# Meeting Two Tryptophans: A Nanobody on a Glycogen-Binding Domain

W40 is the residue to notice first on this target: a broad, flat tryptophan on an exposed loop, with a second tryptophan, W77, on a neighboring strand. Around them lie N41 and P42, the charged K70 and R88, the polar strand residues T93 and N95, and the loop residue M91. The target is the AMP-activated protein kinase glycogen-binding domain-containing protein from the PVC group of bacteria, and such domains are known for binding carbohydrate.

The binder is a nanobody, a single antibody domain that reaches its target mainly through three loops, CDR1, CDR2 and CDR3. Everything said here about structure and binding was computed; none of it was measured. Residues are numbered sequentially along each chain, not by an antibody scheme.

Target sequence: MKPLKQGKTKAAVEKSTRKTFLLTAAPGSEVYIAGTMNKWNPKQHKMKDTRNNGKYTITLMLPKGLYEYKFVVNGNWQVDPDCQNWVRNPMGTLNSIVNVD

Starting nanobody: QVQLQESGGGLVQSGGSLRLSCAASRNISSFYAIGWYRQAPGNQRELVASIEGSGRTFYVDSVKGRFTISRDIAENTVYLQMNSLNPEDTAVYYCKGEGYFDGEFEGYWGKGTQVTVSS

This is the structural model for those sequences.
């Protein structure tokens, strides 16, 4: 059997870490995060405004890596306005990106 | 269940204008994005312009300054205003919507509308 051309080694299993996402929106909004971490499901990860002051948060346990995401506010998709990192997808739209380290 | 229907295609002289419409069966603000693609005979289907749920727009270089994508949320319709048309714009134009409906994130296509630009 011939050796492989690429010397890829089996990567260590990455431990998940806590990542907190924050969005400011009108109090009483229905806010979700969707992205590569949940196959773009806008109804899976609901964010909470515990203090009813328009600060929505969610903490997810995510493996190390890059994630593309958007927030969904009252059914409307938007980039993270506080994130300075974006990527353009083939349909020309922008997604926020974050590195979970 | 998600339906997109294009209209407004036709035959037009070089230098002319057309406005395409894409009527959606779901609230157009709920889509992740809606875009116009085109396919000329013998070519691959290519993106022309898109609009996100936020209202942000994107255009490929070949149509910038000539085409404008817009939407009317009350009429649940996305438009493509095409000005300064030339014969190279001749194609079937398709509306595509991407979003999460019925349990999956998917792309949905309309059936297309023919645009023919004569010299």
């Amino acid at each position: 059997m011939k050796p492989l051309k690429q010397g890829k080694t089996k990567a260590a299993v990455e431990k998940s870490t806590r990542k907190t996402f924050l969005l400011t929106a009108a109090p009483g909004s229905e806010v979700y995060i969707a992205g590569t971490m949940n196959k773009w499901n806008p109804k899976q990860h609901k964010m909470k405004d515990t203090r009813n002051n328009g600060k929505y948060t969610i903490t997810l346990m995510l493996p190390k890596g890059l994630y593309e995401y958007k927030f969904v506010v009252n059914g409307n998709w938007q980039v993270d306005p506080d994130c300075q990192n974006w990527v353009r997808n083939p349909m020309g739209t922008l997604n926020s990106i974050v590195n979970v380290d | 269940q998600v339906q997109l229907q294009e209209s407004g295609g036709g035959l037009v002289q070089s230098g002319g204008s057309l406005r395409l419409s894409c009527a959606a069966s779901r609230n157009i603000s709920s889509f992740y994005a809606i875009g116009w693609y085109r396919q000329a005979p013998g070519n691959q289907r290519e993106l022309v312009a898109s609009i996100e749920g936020s209202g942000r727009t994107f255009y490929v270089d070949s149509v910038k300054g000539r085409f404008t994508i817009s939407r009317d949320i009350a009429e649940n319709t996305v438009y493509l205003q095409m000005n300064s048309l030339n014969p190279e714009d001749t194609a079937v134009y398709y509306c595509k919507g991407e979003g999460y409906f019925d349990g999956e994130f998917e792309g949905y296509w309309g059936k297309g509308t023919q645009v023919t630009v004569s010299s």

In the starting model, CDR3 residues Y100 and F105 sat against W40, Y32 in CDR1 reached W77 and the strand polar groups, and E52 in CDR2 paired with K70. This design was the first template; each variant was compared with the best design so far.

## 1. R56->S, F58->Y and E98->L

With R56->S, F58->Y and E98->L in place, the binder appeared to match the template in predicted binding. R56 and F58 are in CDR2, E98 in CDR3. R56 had packed on the target's L94, and S56 made no steady contact. Y58 kept F58's place against R88 and G92, and L98 still touched M91. The likely reason for the tie is that the aromatic ring at 58 was preserved and little depended on R56. The template stayed as it was.

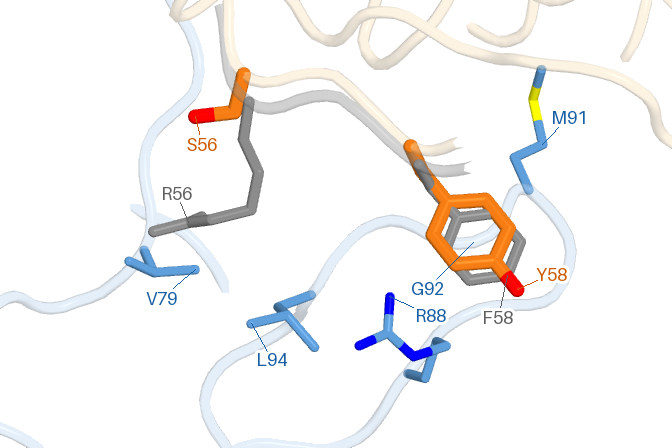
F58->Y and R56->S in close-up, with old side chains gray, new ones orange, and target residues V79, R88, M91, G92 and L94 blue. Only one of the repeated predictions is pictured each time, with dashes for its possible hydrogen bonds; only those that persist from model to model count as bonds in the text.

## 2. I34->W, E52->T and Y100->M

The variant with I34->W, E52->T and Y100->M was predicted to bind far more weakly than the template. No reliable binding arrangement emerged, so its new contacts can't be read. In the template, E52 formed a salt bridge with K70, while Y100 packed on W40, N41 and P42 and hydrogen-bonded to N41. I34 made only marginal contact with M91. Threonine has no charge to offer K70, and methionine has no aromatic ring, either of which may have hurt. The template was kept.

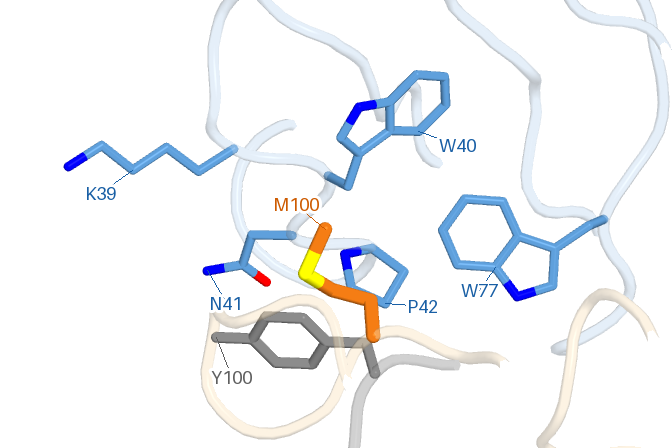
Y100->M, with the variant laid onto the earlier design's pose, near target residues K39, W40, N41, P42 and W77.

## 3. R56->S, E98->L and F105->E

It was R56->S, E98->L and F105->E whose consequences were modelled here: predicted binding worsened greatly. F105, in CDR3, had packed on W40 and W77; E105 made only slight contact with W40. L98 gained P90 alongside M91, but Y32 lost its hydrogen bonds to N89 and N95. R56->S and E98->L had both appeared in the first variant, which held level, so suspicion falls on F105->E. A charged, non-aromatic side chain is probably a poor partner for two tryptophans. The template did not change.

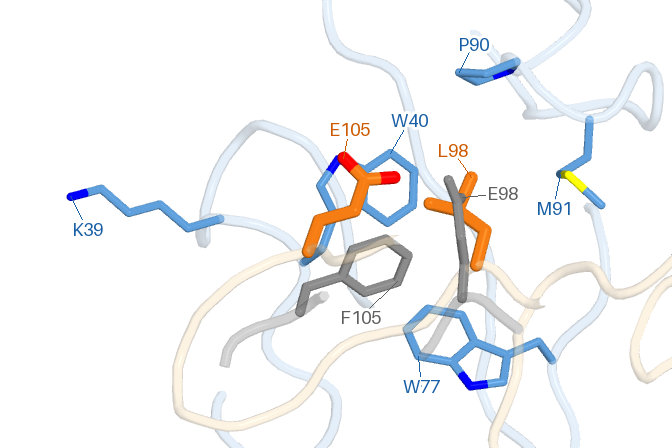
F105->E and E98->L in close-up near target residues K39, W40, W77, P90 and M91.

## 4. E98->D and Y100->A

For E98->D and Y100->A, predicted binding to the target was far lower. D98 still packed on M91, as E98 had. A100 kept only P42, giving up W40, N41 and the hydrogen bond to N41, and nearby K96 lost its contact with M91. The larger visible loss was at 100, where alanine is too small to replace a tyrosine ring, though the pair was not tested separately. The template carried on unchanged.

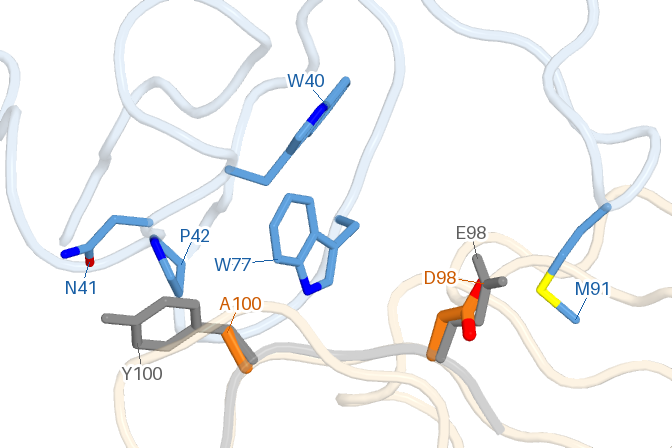
Y100->A and E98->D in close-up near target residues W40, N41, P42, W77 and M91.

## 5. E52->Q, Y100->L and F105->D

With E52->Q, Y100->L and F105->D, the variant's engagement with the target likely faded badly. The model gave no trustworthy pose. The template had E52 bridging to K70, with Y100 and F105 both against W40. Glutamine is close to glutamate in size but uncharged, leucine is greasy without being aromatic, and aspartate is charged and small. Losing both CDR3 rings at once may explain the drop, but the three effects can't be separated. None was carried forward.

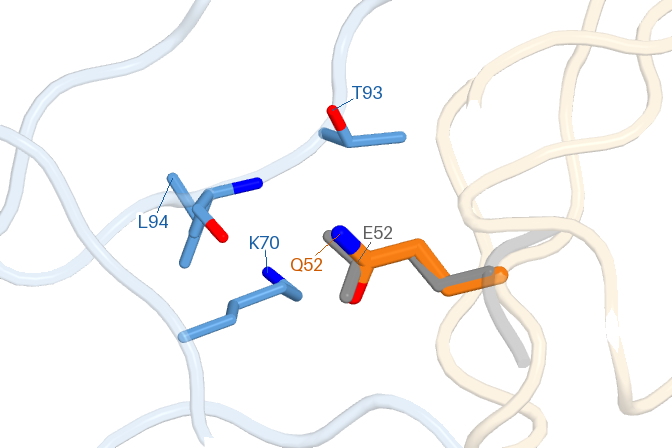
E52->Q, with the variant laid onto the earlier design's pose, near target residues K70, T93 and L94.

## 6. S30->W, S50->A and Y100->N

With S30->W, S50->A and Y100->N in place, the binder appeared to fall far short of the template in predicted binding. W30 packed on P42 and K43, while the backbone hydrogen bond from S30 to W77 was replaced by one from S29. A50 still touched M91 but lost the side-chain hydrogen bond to its backbone. N100 stayed on W40 and N41, lost P42, and bonded to the backbone of K39. A new salt bridge from the binder's E104 to K39 did not rescue the design. One plausible weakness is asparagine's lack of a ring at 100. The template remained.

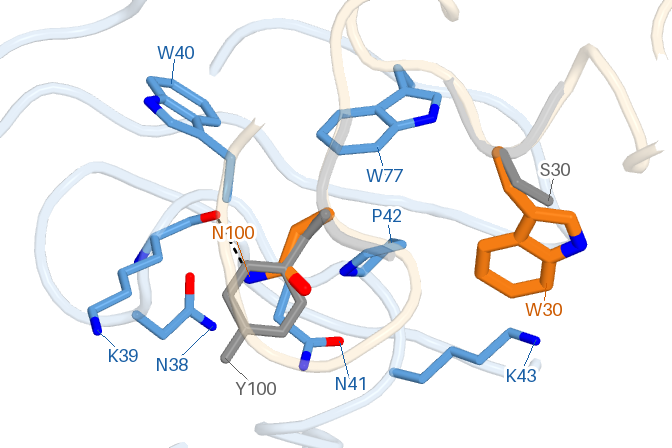
Y100->N and S30->W, with the old binder laid onto the new pose, near target residues N38, K39, W40, N41, P42, K43 and W77.

## 7. Y32->S, Y100->R and F105->V

The variant carrying Y32->S, Y100->R and F105->V was predicted to bind far more weakly than the template. Y32 had packed on K70, W77 and T93 and hydrogen-bonded to N89, T93 and N95. All three edited residues were aromatic, and none of the replacements is. That probably stripped away much of the surface facing W40 and W77, and no dependable pose was found. The template was retained.

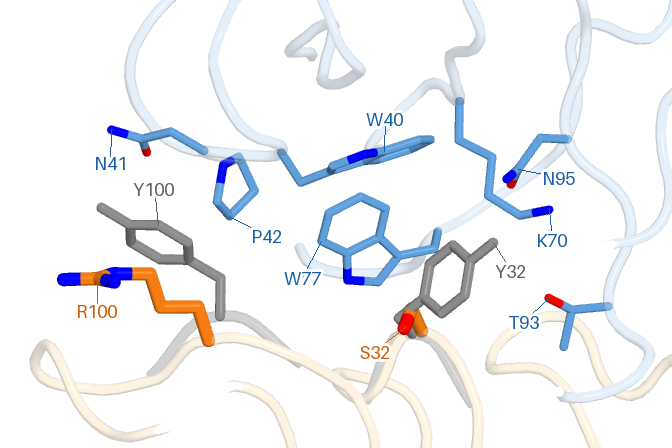
Y32->S and Y100->R, with the variant laid onto the earlier design's pose, near target residues W40, N41, P42, K70, W77, T93 and N95.

## 8. S29->T, Y100->K and F105->L

It was S29->T, Y100->K and F105->L whose effects were computed next: predicted binding worsened by a wide margin. S29, in CDR1, had made only marginal contact with G75 and N76, so its change to the similar threonine looks the mildest. Y100 and F105 were the template's two CDR3 contacts with W40. Leucine at 105 is still hydrophobic, which hints that greasiness without a ring may not be enough there. The pose was too uncertain to show more, and the template stood.

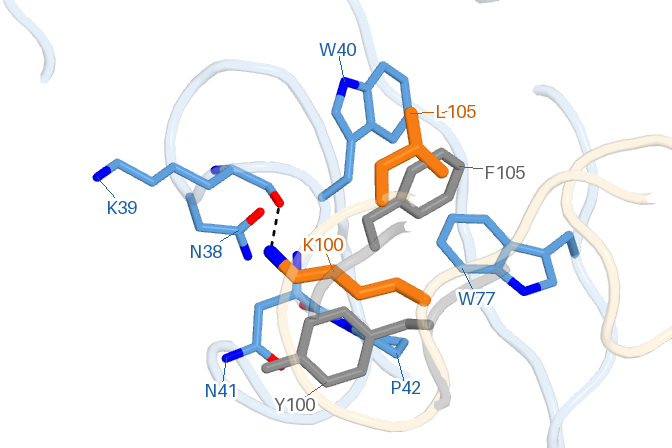
Y100->K and F105->L in close-up near target residues N38, K39, W40, N41, P42 and W77.

## 9. S30->H, S50->D and E52->F

For S30->H, S50->D and E52->F, predicted binding was far lower than the template's. S30 had given a backbone hydrogen bond to W77, S50 a side-chain hydrogen bond to the backbone of M91, and E52 its salt bridge to K70. Phenylalanine cannot supply that negative charge, a likely cost, but the replacements were made together and the modelled pose was unreliable. The template was not replaced.

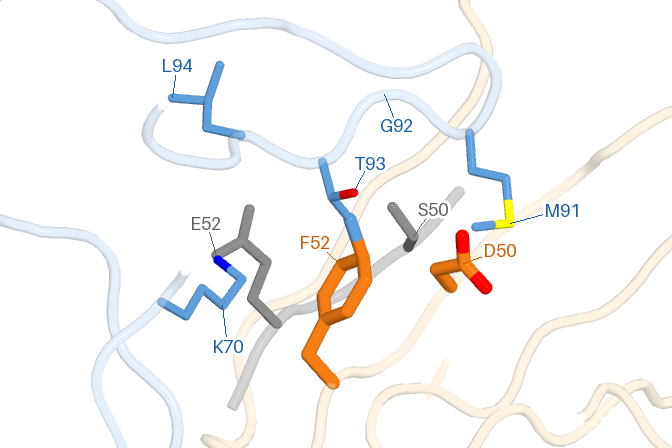
E52->F and S50->D in close-up near target residues K70, M91, G92, T93 and L94.

## 10. R56->F, E98->Q and Y100->H

With R56->F, E98->Q and Y100->H, the variant's engagement with the target likely intensified. F56 packed on T93 as well as L94, and Q98 kept M91. H100 stayed on W40, N41 and P42 but lost the hydrogen bond to N41. Y32 gained contact with W40, while E52 lost its hydrogen bond to the backbone of L94. The added hydrophobic contact from F56 may have helped, though no single replacement can take the credit. All three were carried forward in the new template.

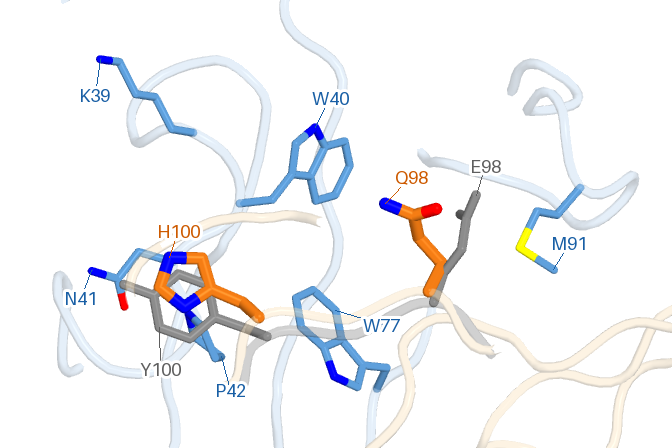
Y100->H and E98->Q in close-up near target residues K39, W40, N41, P42, W77 and M91.

## 11. Y32->Q, H100->D and F105->Q

With Y32->Q, H100->D and F105->Q in place, the binder appeared to fall far behind the new template in predicted binding. There, Y32 packed on W40, K70, W77, N89 and N95, with hydrogen bonds to N89 and N95; H100 and F105 also lay on W40. The replacements are polar or charged and lack aromatic rings, so contact with W40 probably suffered. No firm pose was available to confirm it. The template was unchanged.

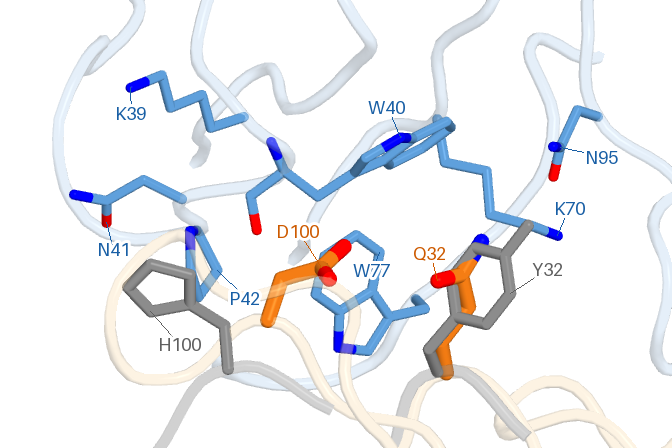
Y32->Q and H100->D, with the variant laid onto the earlier design's pose, near target residues K39, W40, N41, P42, K70, W77 and N95.

## 12. S29->D, A33->G and S50->D

The variant with S29->D, A33->G and S50->D was predicted to bind far more weakly than the template. D29 packed on N76. G33 lost A33's contact with M91, and D50 exchanged the hydrogen bond to M91's backbone for one to T93. Y32 gained T93 and E52 regained its bond to the backbone of L94, yet F56 lost T93. Less contact with M91 may have contributed, but these modest shifts don't fully account for so large a drop. The template stayed in place.

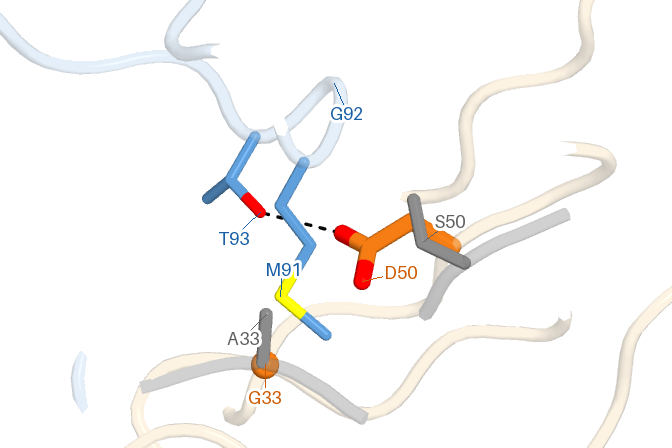
S50->D and A33->G in close-up near target residues M91, G92 and T93.

## 13. Y32->G, S54->K and F105->V

It was Y32->G, S54->K and F105->V that were modelled here: predicted binding worsened severely. Glycine removed the whole side chain that had spanned W40, K70 and W77, and valine removed the ring at 105. S54, in CDR2, had only brushed W77. The loss of two aromatic residues is the likeliest problem, although lysine's added positive charge was not tested alone. The model reached no clear pose, and the template was kept.

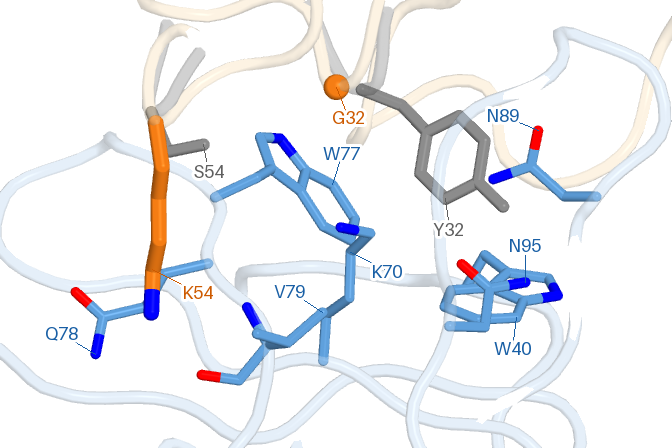
Y32->G and S54->K, with the variant laid onto the earlier design's pose, near target residues W40, K70, W77, Q78, V79, N89 and N95.

## 14. E52->T, G53->Y and S54->T

For E52->T, G53->Y and S54->T, predicted binding was far lower. These are three neighbors in CDR2. E52 had held K70 by a salt bridge and packed on T93, while G53 and S54 lay only at the edge of W77. Threonine gave up the charge facing K70, and tyrosine put bulk where there had been none; either could have disturbed the loop. With no credible pose, the contacts can't decide between them. The template survived.

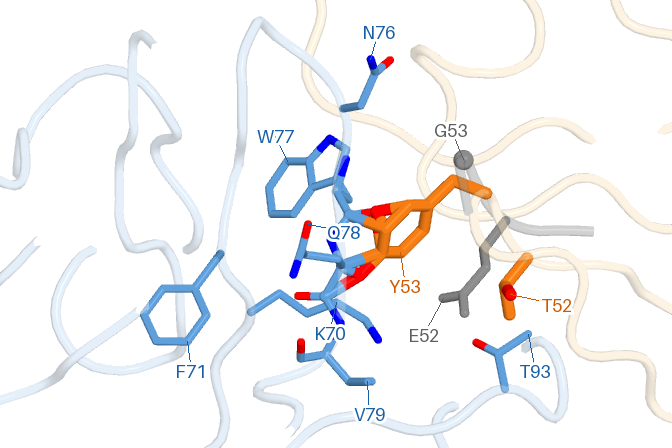
G53->Y and E52->T in close-up near target residues K70, F71, N76, W77, Q78, V79 and T93.

## 15. E52->M, F58->D and F105->D

With E52->M, F58->D and F105->D, the variant's engagement with the target likely faded sharply. F58 had packed on R88 and G92, and F105 on W40. An acid at 58 could in principle attract R88, but no such benefit was evident, and no solid pose was predicted. The variant lost the charge at 52 and two aromatic rings, a plausible combined cost. The template was left alone.

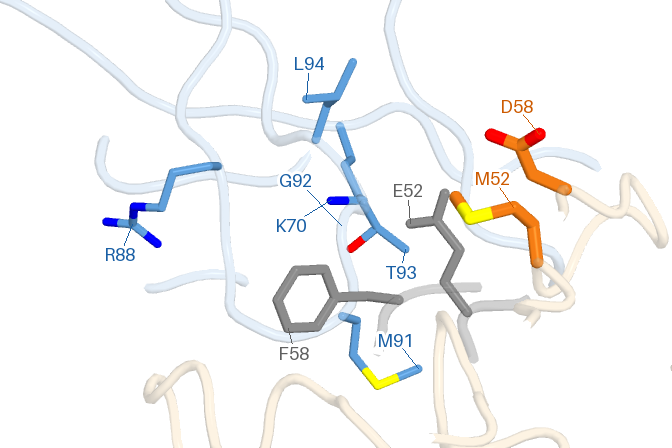
E52->M and F58->D in close-up near target residues K70, R88, M91, G92, T93 and L94.

## 16. Y32->F, F58->Y and H100->Y

With Y32->F, F58->Y and H100->Y in place, the binder appeared to outbind the template, by prediction. F32 kept its packing on W40, K70, W77 and N89 but lost the hydrogen bonds to N89 and N95. Y58 held R88 and G92. Y100 restored the hydrogen bond to N41 while staying on W40 and P42. Framework residue Y37 gained contacts with M91 and the backbone of P90, and F56 lost L94. All three positions stayed aromatic, which probably preserved the packing; the source of the gain is not isolated. This variant became the template.

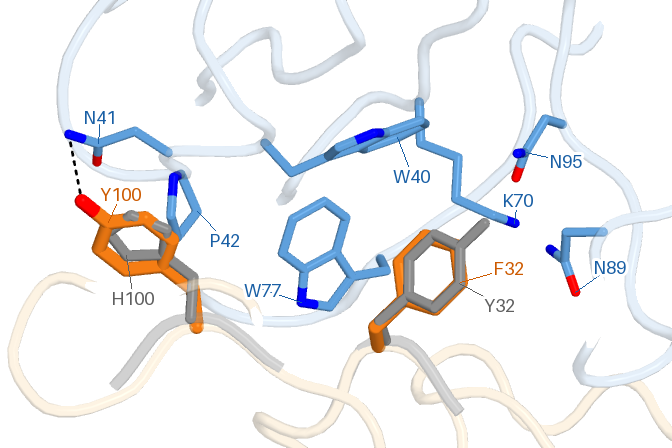
Y32->F and H100->Y in close-up near target residues W40, N41, P42, K70, W77, N89 and N95.

## 17. E52->D and S54->E

The variant with E52->D and S54->E was predicted to bind more strongly than the template. D52 kept T93 but no longer bridged to K70. E54 packed on Q78 and hydrogen-bonded through its side chain to the backbone of V79, replacing S54's backbone bond to W77. F105 regained W77, while Y37 lost its contacts with P90 and M91. The longer, polar side chain at 54 may have helped by reaching new partners, but the two replacements were not separated. Both were carried forward.

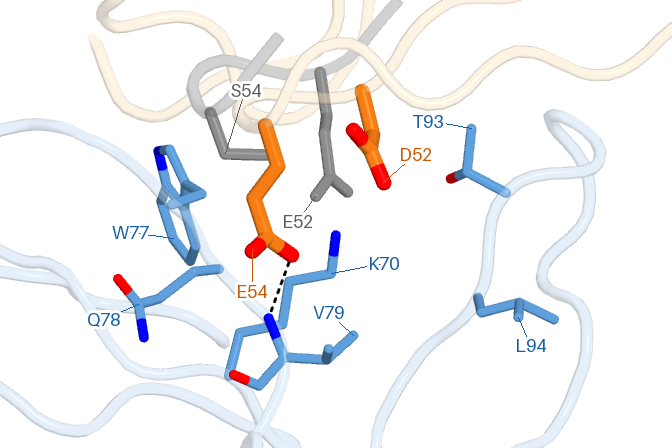
E52->D and S54->E in close-up near target residues K70, W77, Q78, V79, T93 and L94.

## The design that came out ahead

This last variant was the overall best, with predicted binding far stronger than the starting design's and a confidently modelled interface. It differs from the start by Y32->F, E52->D, S54->E, R56->F, F58->Y and E98->Q.

Final nanobody: QVQLQESGGGLVQSGGSLRLSCAASRNISSFFAIGWYRQAPGNQRELVASIDGEGFTYYVDSVKGRFTISRDIAENTVYLQMNSLNPEDTAVYYCKGQGYFDGEFEGYWGKGTQVTVSS

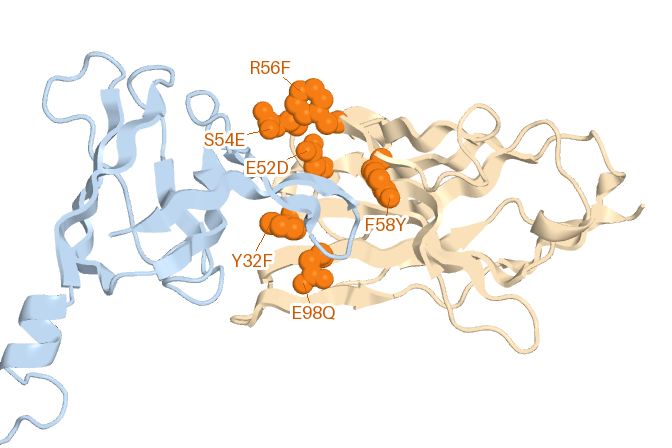
The whole final complex, with the target pale blue, the binder pale orange, and the side chains that differ from the start shown as orange spheres.

## What this target wants from a binder

The predictions favor aromatic side chains around W40 and W77. Position 100 did best as tyrosine or histidine, and tyrosine can also hydrogen-bond to N41. Position 105 favored phenylalanine: acids, glutamine, valine and leucine all appeared in much weaker variants. Position 32 suited tyrosine or phenylalanine, and 58 suited either too. Most of these changes came in combination, so the pattern is firmer than any single verdict.

In CDR2, an acid at 52 is favored. Uncharged replacements accompanied large losses, yet aspartate succeeded without the modelled salt bridge to K70, so that bridge does not seem essential. Glutamate at 54 looks promising for reaching Q78 and V79. Serine at 50 and alanine at 33 are best left alone near M91, since their replacements appeared only in much weaker variants. Positions 56 and 98 seem more forgiving.

What to avoid, on these predictions, is trading the central rings for small, charged or merely greasy side chains, or removing the acid at 52.